# Mutations in a minibinder against nucleoid-associated protein ENJ02_08115

The target was nucleoid-associated protein ENJ02_08115 from Chloroflexota.

Target sequence: MAKKRGFRRAGGGLPGGQGGMMQQLQRLQAQLAEAQQKLEEETVEATAGGGAVKVVMTGGQKCVSVEIDPALLEDADVEMLQDLVLAAVNQALDATRALAEERLGPLAGGLPF

Starting binder sequence: DLLSPEERRRRMDRVIDIYARERGRSREEVAARFDYFAGLFEQASGDPNPDRPADQWLRLLESNVAYRRRKRAQ

Computed backbone of the complex, before any changes:
């Protein structure tokens, strides 16, 4: 009787093959789920204005904090502050994307593509 | 945060186009290969909601394409 293995079930066929690929995919699935969960817990930071504005985000792209150097508020107008915050936020978003690519991208390296 | 089926298809089409161009293969061949492995990935997950492994497969492919492009640009 064929077992739960795919094409080998027809006659107690040889081990490996598609069964080995399925095992690799199951391991990949678990690694991917774990990596995605950890990304939601990890943080990245970005700064603008020489550190006058700092933004911290999770790998899931939730903003955790914004810190502004009080000295900036004495010397800058609103438009300069807005530009620095915008820059820091966009840089943080880019950092989250790079982190995800670094954590997830290599996981597919063993697949036959 | 599962994708709608329409959004998943749209993003998968984009990944297929990129992959086909980078590997010098027809779009049709890449799409068929991705669909074959998507089925295996779903089977390996055992998740009762097939949208979850489908989203994970798409994210893996997108991250792999972006990762390879970043390394190639360096």
């Amino acid at each position: 009787m064929a077992k739960k293995r795919g094409f080998r079930r027809a006659g107690g066929g040889l081990p490996g093959g598609q069964g080995g690929m399925m095992q690799q995919l199951q391991r990949l699935q678990a690694q991917l789920a774990e990596a995605q969960q950890k990304l939601e817990e990890e943080t990245v930071e970005a700064t603008a204005g020489g550190g006058a504005v700092k933004v911290v985000m999770t790998g899931g792209q939730k903003c955790v904090s914004v810190e502004i150097d009080p000295a900036l508020l004495e010397d800058a107008d609103v438009e300069m502050l807005q530009d620095l915050v915008l820059a820091a936020v966009n840089q943080a978003l880019d950092a989250t994307r790079a982190l995800a690519e670094e954590r997830l991208g290599p996981l597919a390296g063993g697949l036959p593509f | 945060d599962l994708l709608s089926p329409e959004e998943r298809r749209r993003r998968m089409d984009r990944v297929i186009d990129i992959y086909a161009r980078e590997r010098g293969r027809s779009r049709e061949e890449v799409a068929a290969r991705f669909d074959y492995f998507a089925g295996l990935f779903e089977q390996a997950s055992g998740d009762p909601n097939p949208d979850r492994p489908a989203d994970q497969w798409l994210r893996l492919l997108e991250s792999n394409v972006a990762y390879r492009r970043r390394k190639r640009a360096q």

All structures and binding effects described here were predicted by computation, not measured.

## Helix 3 and its neighbors

Trial 1 mutated tyrosine 67 to arginine in helix 3 of the starting binder, the initial template. The tyrosine lay against target Glu101, Gly105 and Pro106. No effect on affinity was expected, and the template stayed. The binder adopted a different pose, with Arg67 forming a salt bridge to target Asp83, so the tie did not show that arginine suited the original site.

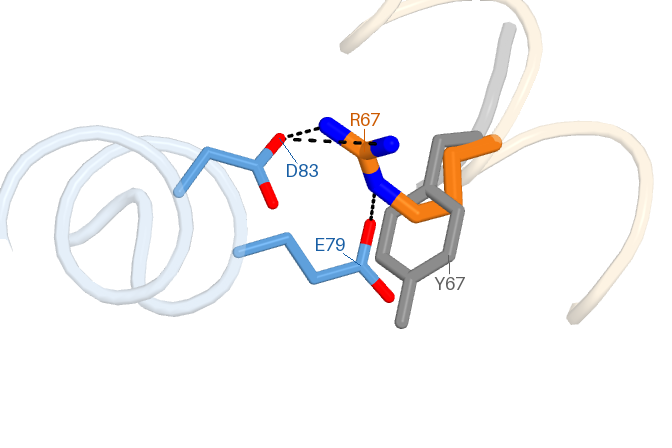
Tyrosine 67 to arginine near target Glu79 and Asp83, with the old binder laid onto the new pose (old side chain gray, new one orange, target residues blue). Throughout, dashed lines are the polar contacts of just the one model drawn; some don't hold up in repeat predictions, and the text doesn't count them.

Trial 2 changed arginine 23 to lysine and tyrosine 67 to serine. Arg23, in helix 1, had hydrogen-bonded to the backbone of target Phe113, while Tyr67 covered the patch around Gly105. The pair left a weaker predicted binder and was discarded. No reliable pose emerged; lysine's shorter reach or the missing ring could have been responsible.

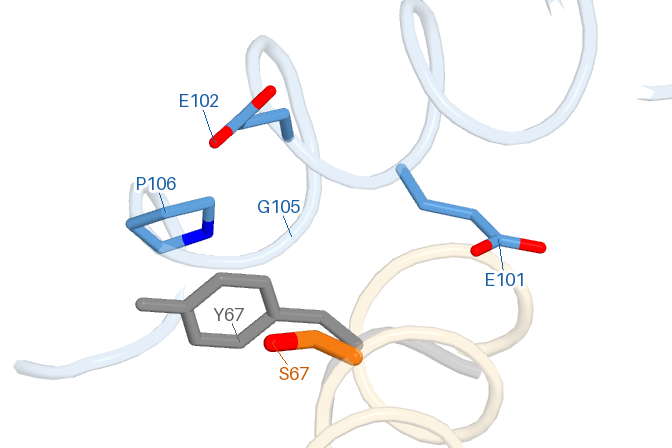
Tyrosine 67 to serine, laid onto the earlier pose, with target Glu101, Glu102, Gly105 and Pro106.

Trial 3 combined glutamine 56 to leucine with tyrosine 67 to lysine, again replacing that ring. Gln56 had hydrogen-bonded to target Gln29 and touched Leu32. Modeling suggested that the binder lost affinity, and neither mutation was kept. Its placement was uncertain. Leucine cannot make the side-chain hydrogen bond and lysine lacks a flat face, but their effects were not separated.

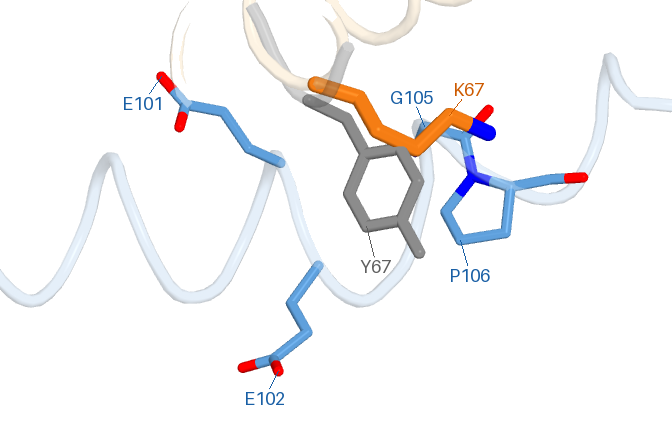
Tyrosine 67 to lysine, laid onto the earlier pose, with target Glu101, Glu102, Gly105 and Pro106.

Trial 4 mutated tyrosine 67 to phenylalanine, removing only the hydroxyl from the ring over target Gly105 and Pro106. This was flagged as a possible affinity loss and dropped. The complex could not be modeled with confidence. The hydroxyl may have suited the acidic surroundings, although it had shown no hydrogen bond.

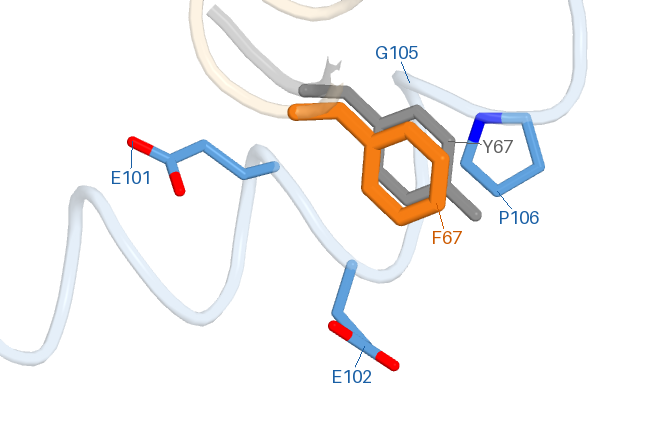
Tyrosine 67 to phenylalanine, with target Glu101, Glu102, Gly105 and Pro106.

## Helices 2 and 3

Trial 5 introduced phenylalanine 37 to arginine, serine 45 to alanine and serine 63 to glycine. Phe37 had contacted target Met21, Pro112 and Phe113, Ser45 had met Gln29, and Ser63 had met Leu104. Together they made for a worse predicted binder and were rejected. No dependable pose was found. A charge among nonpolar residues and a helix-destabilizing glycine were both plausible causes.

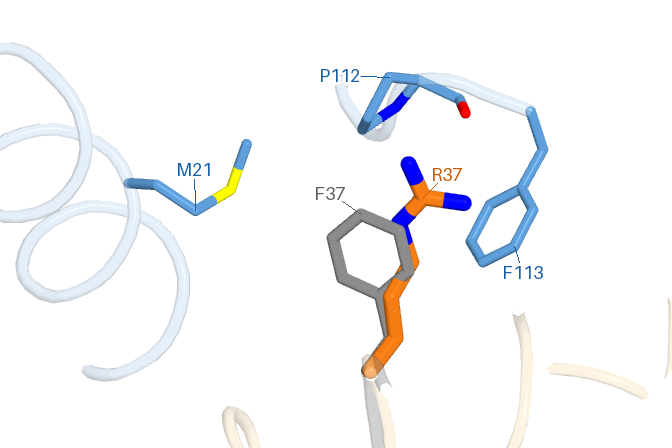
Phenylalanine 37 to arginine, laid onto the earlier pose, with target Met21, Pro112 and Phe113.

Trial 6 changed tyrosine 36 to phenylalanine, at a helix 2 position that only grazed target Gln18. The expected effect on affinity was negligible, and the template stood. Phe36 made no lasting contact, consistent with a peripheral position.

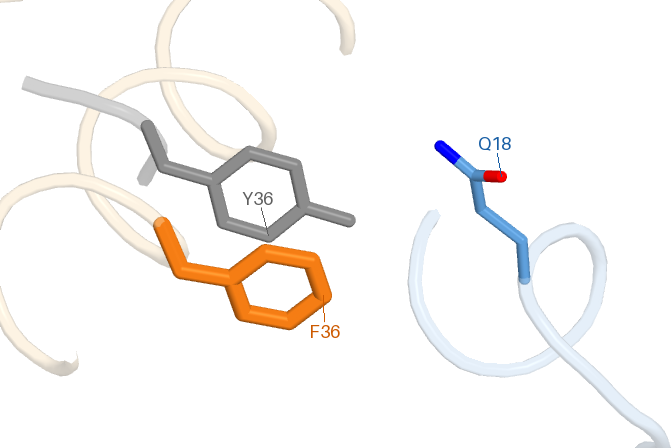
Tyrosine 36 to phenylalanine, with target Gln18.

Trial 7 mutated arginine 70 to tryptophan. The arginine, in helix 3, had formed a salt bridge with target Glu101. The mutation left the binder weaker in prediction and was not retained. The pose became uncertain, probably because a bulky neutral ring could not replace the charge pairing.

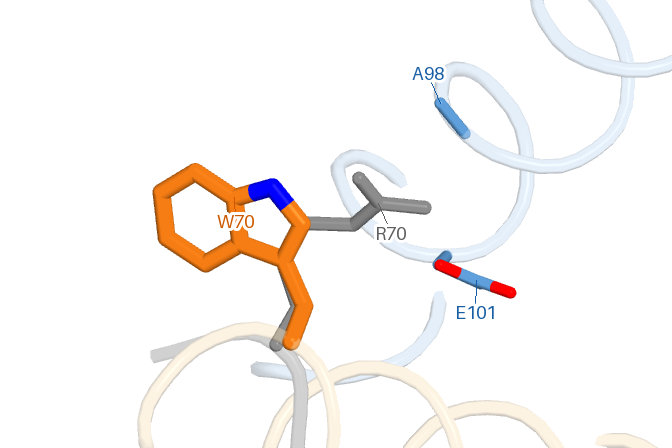
Arginine 70 to tryptophan, laid onto the earlier pose, with target Ala98 and Glu101.

Trial 8 changed leucine 61 to methionine, at a helix 3 position without persistent target contact. Modeling suggested that the binder gained affinity, and this variant became the template. Met61 brushed target Ala108 and Phe113, and binder Arg59 now lay against Leu104. The flexible side chain may have reached the nonpolar surface more easily, though these light contacts only partly explained the gain.

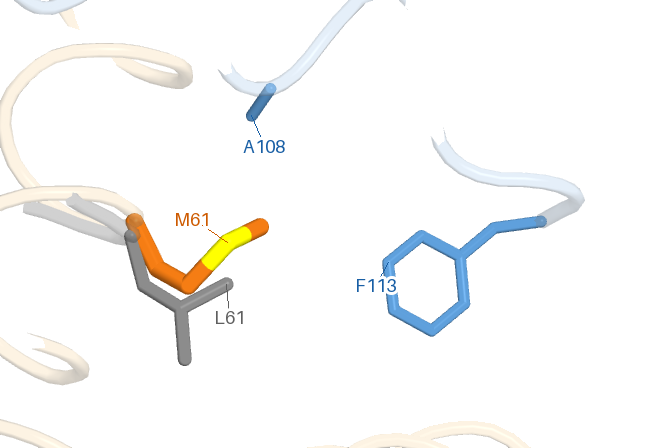
Leucine 61 to methionine, with target Ala108 and Phe113.

Trial 9 combined arginine 25 to leucine, alanine 44 to methionine and leucine 60 to lysine. Arg25, in a loop, had skimmed target Phe113; Ala44 had faced Leu25 and Gln26; and Leu60 had nestled among Leu28, Leu32, Leu107 and Ala108. The set was flagged for a large predicted affinity loss and discarded. No credible pose remained. Burying lysine among leucines was a likely cost, as was crowding at position 44.

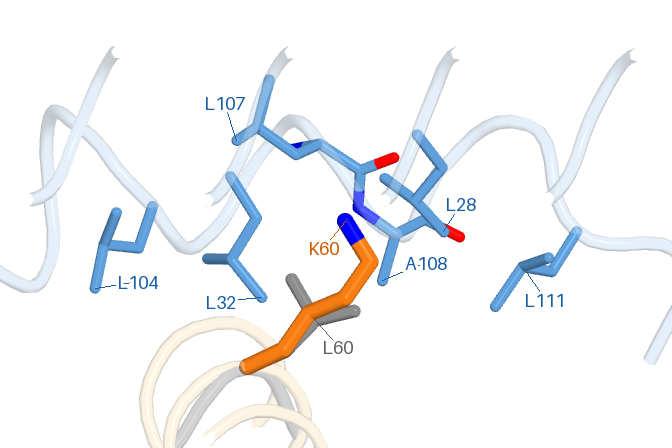
Leucine 60 to lysine, laid onto the earlier pose, with target Leu28, Leu32, Leu104, Leu107, Ala108 and Leu111.

Trial 10 paired serine 45 to histidine with tyrosine 67 to arginine. In this template, Ser45 lightly touched target Gln29, and Tyr67 lay on Glu102, Gly105 and Pro106. The result was a much worse predicted binder, which was dropped. It could not be placed reliably. Histidine may have been too large, but Arg67 had already shifted the pose on its own in trial 1.

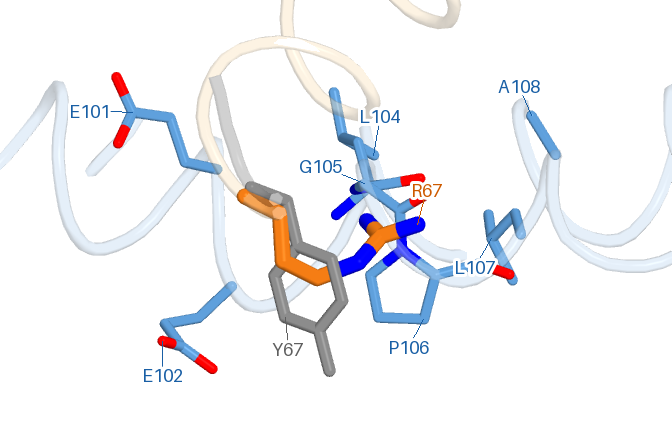
Tyrosine 67 to arginine, laid onto the earlier pose, with target Glu101, Glu102 and Leu104 through Ala108.

## Around the target's C-terminal tail

Trial 11 introduced arginine 25 to lysine, tryptophan 57 to phenylalanine and arginine 68 to isoleucine. Arg25 had grazed target Phe113, Trp57 had rested against Leu111 and Phe113, and Arg68 had no stable partner. The predicted effect on affinity was detrimental, so the template stayed. Lys25 and Ile68 behaved like their predecessors, but Phe57 only skimmed the tail. Binder Met61 gained contact with Ala108, while Leu40, Ala44 and Arg59 lost target Met22, Gln26 and Leu104, respectively. The smaller ring was the likeliest cause, though it was not tested alone.

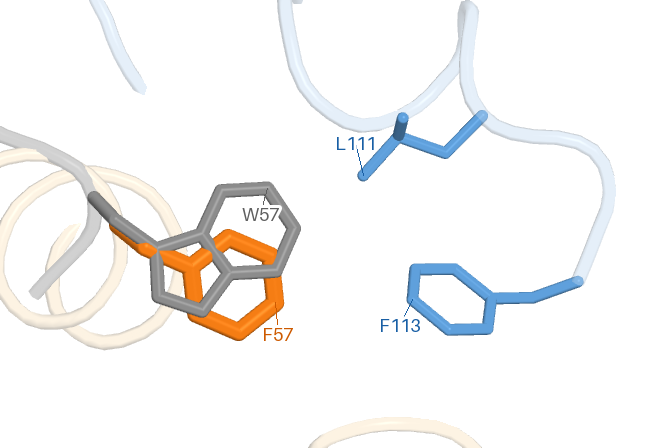
Tryptophan 57 to phenylalanine, with target Leu111 and Phe113.

Trial 12 mutated phenylalanine 34 to isoleucine, at a helix 2 position bearing on target Phe113. This left a stronger predicted binder, which became the template. Ile34 kept the same partner, so the contacts did not explain the gain. A compact aliphatic group may have fitted better among the rings surrounding Phe113.

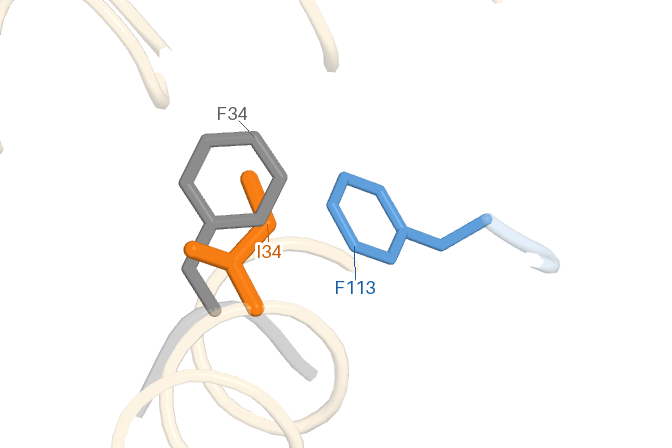
Phenylalanine 34 to isoleucine, with target Phe113.

## Along the target's helices

Trial 13 changed phenylalanine 41 to tyrosine. The helix 2 ring had contacted target Leu28, Gln29 and Leu32. Modeling suggested a loss of affinity, and the template was unchanged. Tyr41 kept Leu28 and Gln29 but not Leu32, and binder Gln56 lost its hydrogen bond to Gln29. In this template, the added hydroxyl may have disturbed the neighboring contacts.

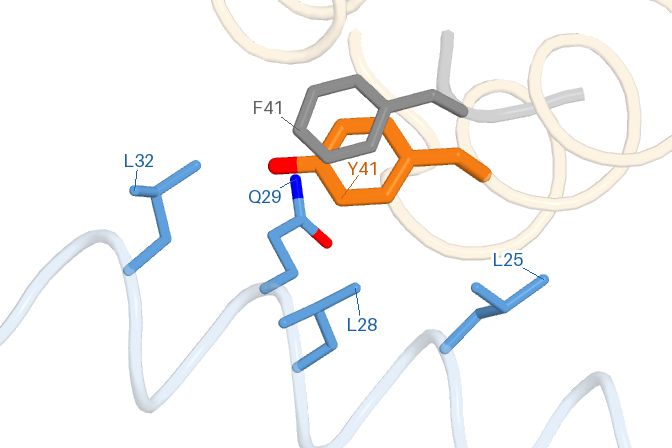
Phenylalanine 41 to tyrosine, with target Leu25, Leu28, Gln29 and Leu32.

Trial 14 mutated tyrosine 67 to methionine, replacing the ring on target Glu102, Gly105 and Pro106. It was flagged as a possible loss of affinity and not kept. Met67 retained Gly105 and Pro106 but lost Glu102. Together with trial 4, this suggested that the site preferred a broad ring with a polar tip.

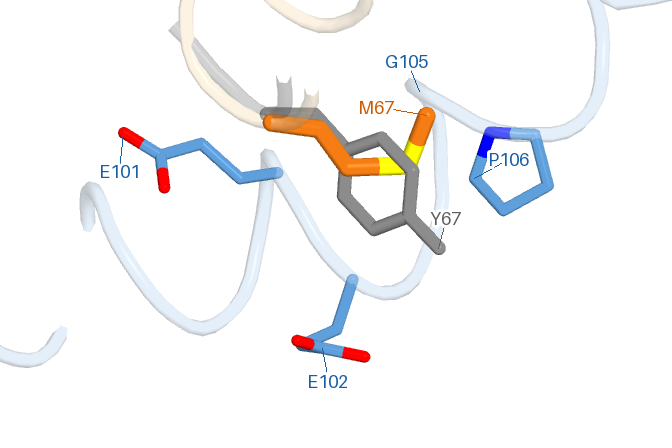
Tyrosine 67 to methionine, with target Glu101, Glu102, Gly105 and Pro106.

Trial 15 combined aspartate 17 to glutamate with glutamine 56 to proline. Asp17, in helix 1, had no regular target contact, whereas Gln56 hydrogen-bonded to target Gln29. The pair made for a worse predicted binder and was rejected. Glu17 also lacked a partner, Pro56 only brushed target Leu32, and binder Leu60 lost Leu32. New contacts from binder Arg23 to Phe113 and from the Phe41 backbone to Gln29 did not compensate. Proline may have distorted helix 3 besides removing the hydrogen bond.

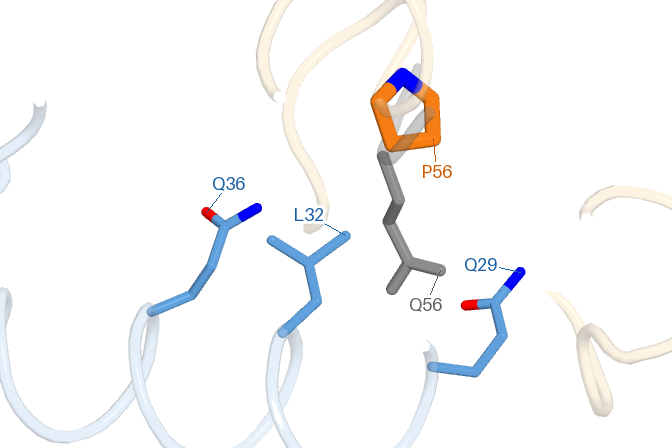
Glutamine 56 to proline, with target Gln29, Leu32 and Gln36.

## Across the helices and tail

Trial 16 introduced arginine 33 to methionine, leucine 40 to phenylalanine and methionine 61 to arginine. Arg33 had hydrogen-bonded to the backbone of target Pro112 and touched Phe113, Leu40 had contacted Met22 and Leu25, and Met61 now rested on Phe113. The predicted effect on affinity was strongly detrimental, and all were discarded. No trustworthy pose was obtained. Extra bulk at position 40 or a charge beside the nonpolar tail could have contributed.

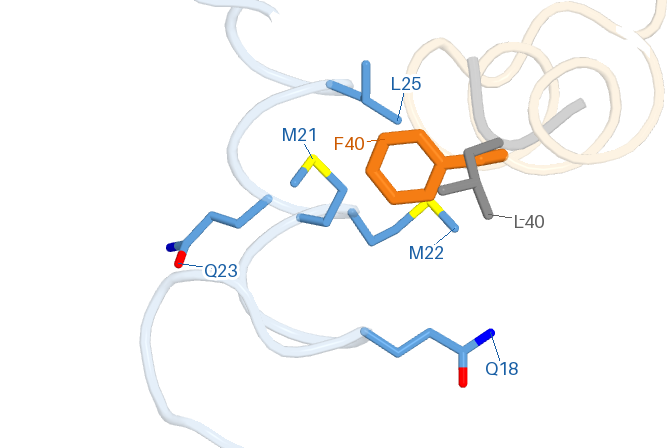
Leucine 40 to phenylalanine, laid onto the earlier pose, with target Gln18, Met21, Met22, Gln23 and Leu25.

Trial 17 changed arginine 59 to leucine and methionine 61 to leucine, the latter restoring the starting residue. These had contacted target Leu104 and Phe113, respectively. The pair left a stronger predicted binder and entered the template. Both leucines kept those partners. The backbone of binder Phe41 gained a hydrogen bond to target Gln29, while Gln56 lost its own and Leu60 lost Ala108. Leucine plausibly matched Leu104 better than arginine had, but neither mutation was isolated.

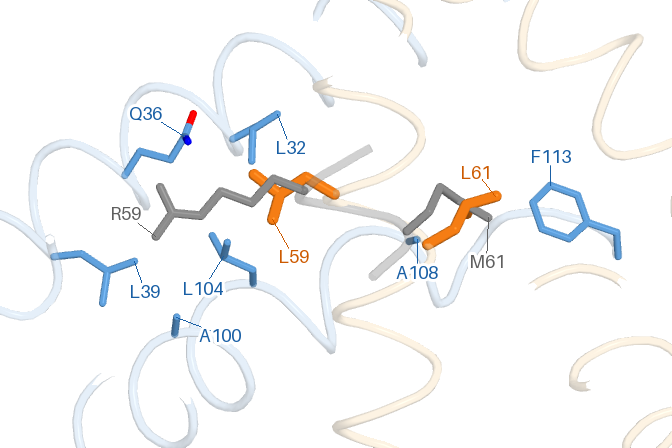
Arginine 59 to leucine and methionine 61 to leucine, with target Leu32, Gln36, Leu39, Ala100, Leu104, Ala108 and Phe113.

Trial 18 mutated arginine 33 to serine, at the helix 2 position that bonded to the target Pro112 backbone and touched Phe113. Modeling suggested that the binder retained its affinity, and the template stayed. Ser33 lost the hydrogen bond and only grazed Phe113, implying that the arginine had contributed little overall.

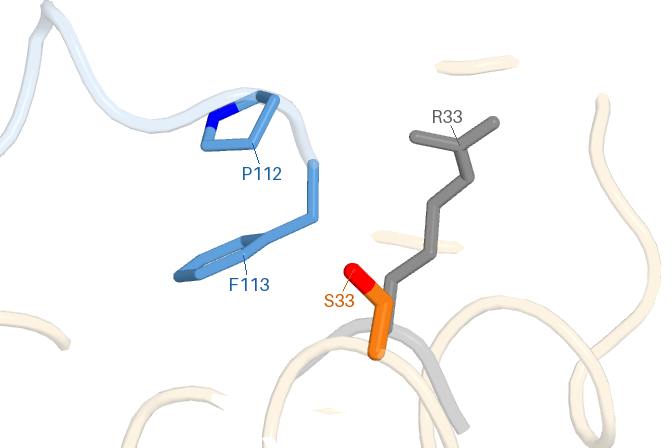
Arginine 33 to serine, with target Pro112 and Phe113.

Trial 19 combined arginine 33 to serine, phenylalanine 41 to tyrosine and serine 63 to asparagine. Arg33 had engaged the tail as before, Phe41 had contacted target Leu28 and Gln29, and Ser63 had touched Leu104. The set was flagged as a possible affinity gain and became the template. Ser33 again skimmed Phe113, Tyr41 preserved the existing contacts, and Asn63 reached Glu101 as well as Leu104. That longer reach may have helped, but was not isolated. Tyrosine may have been tolerated here because the Leu32 contact and Gln56 hydrogen bond it had cost in trial 13 were already absent.

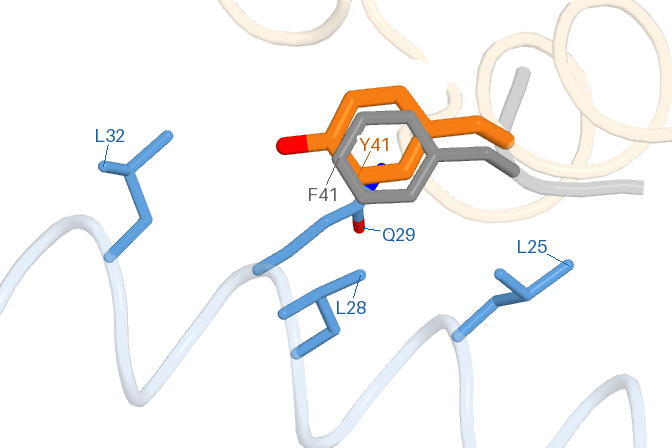
Phenylalanine 41 to tyrosine, with target Leu25, Leu28, Gln29 and Leu32.

## The resulting interface

The trial 19 variant was the best overall, with a confidently modeled interface and far better predicted binding than the start. It carried Ser33, Ile34, Tyr41, Leu59 and Asn63, with position 61 back at leucine.

Final binder sequence: DLLSPEERRRRMDRVIDIYARERGRSREEVAASIDYFAGLYEQASGDPNPDRPADQWLLLLENNVAYRRRKRAQ

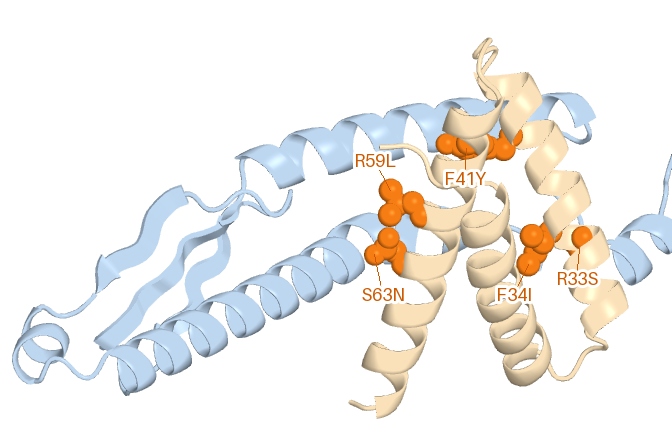
The final complex, with the target pale blue, the binder pale orange and side chains differing from the start as orange spheres.

The predictions favored a largely nonpolar enclosure for the target's tail, Leu111 to Phe113, built from binder Tyr19, Ile34, Phe37, Trp57 and Leu61, with Arg23 bonding to the Phe113 backbone. Along the target's helices, they favored binder Leu40 against Met22 and Leu25, a small residue at position 44, an aromatic ring at 41, and Leu60 among Leu28, Leu32 and Leu107. Target Leu104 was well served by binder Leu59 and Asn63. Near target Glu101 to Pro106, the favored binder had Asn64 bonding to the Gly105 backbone, tyrosine at 67 and a positive charge at 70, with Lys71 also pairing with Glu102.

Binder positions 33 and 36 appeared tolerant, and the choice of ring at 41 seemed to depend on its surroundings. The predictions argued against replacing Tyr67 or putting tryptophan at 70. On the weaker evidence of combined mutations, they also disfavored charges at 37, 60 and 61, added bulk at 40, 44 and 45, a smaller ring at 57, and proline or glycine within helix 3.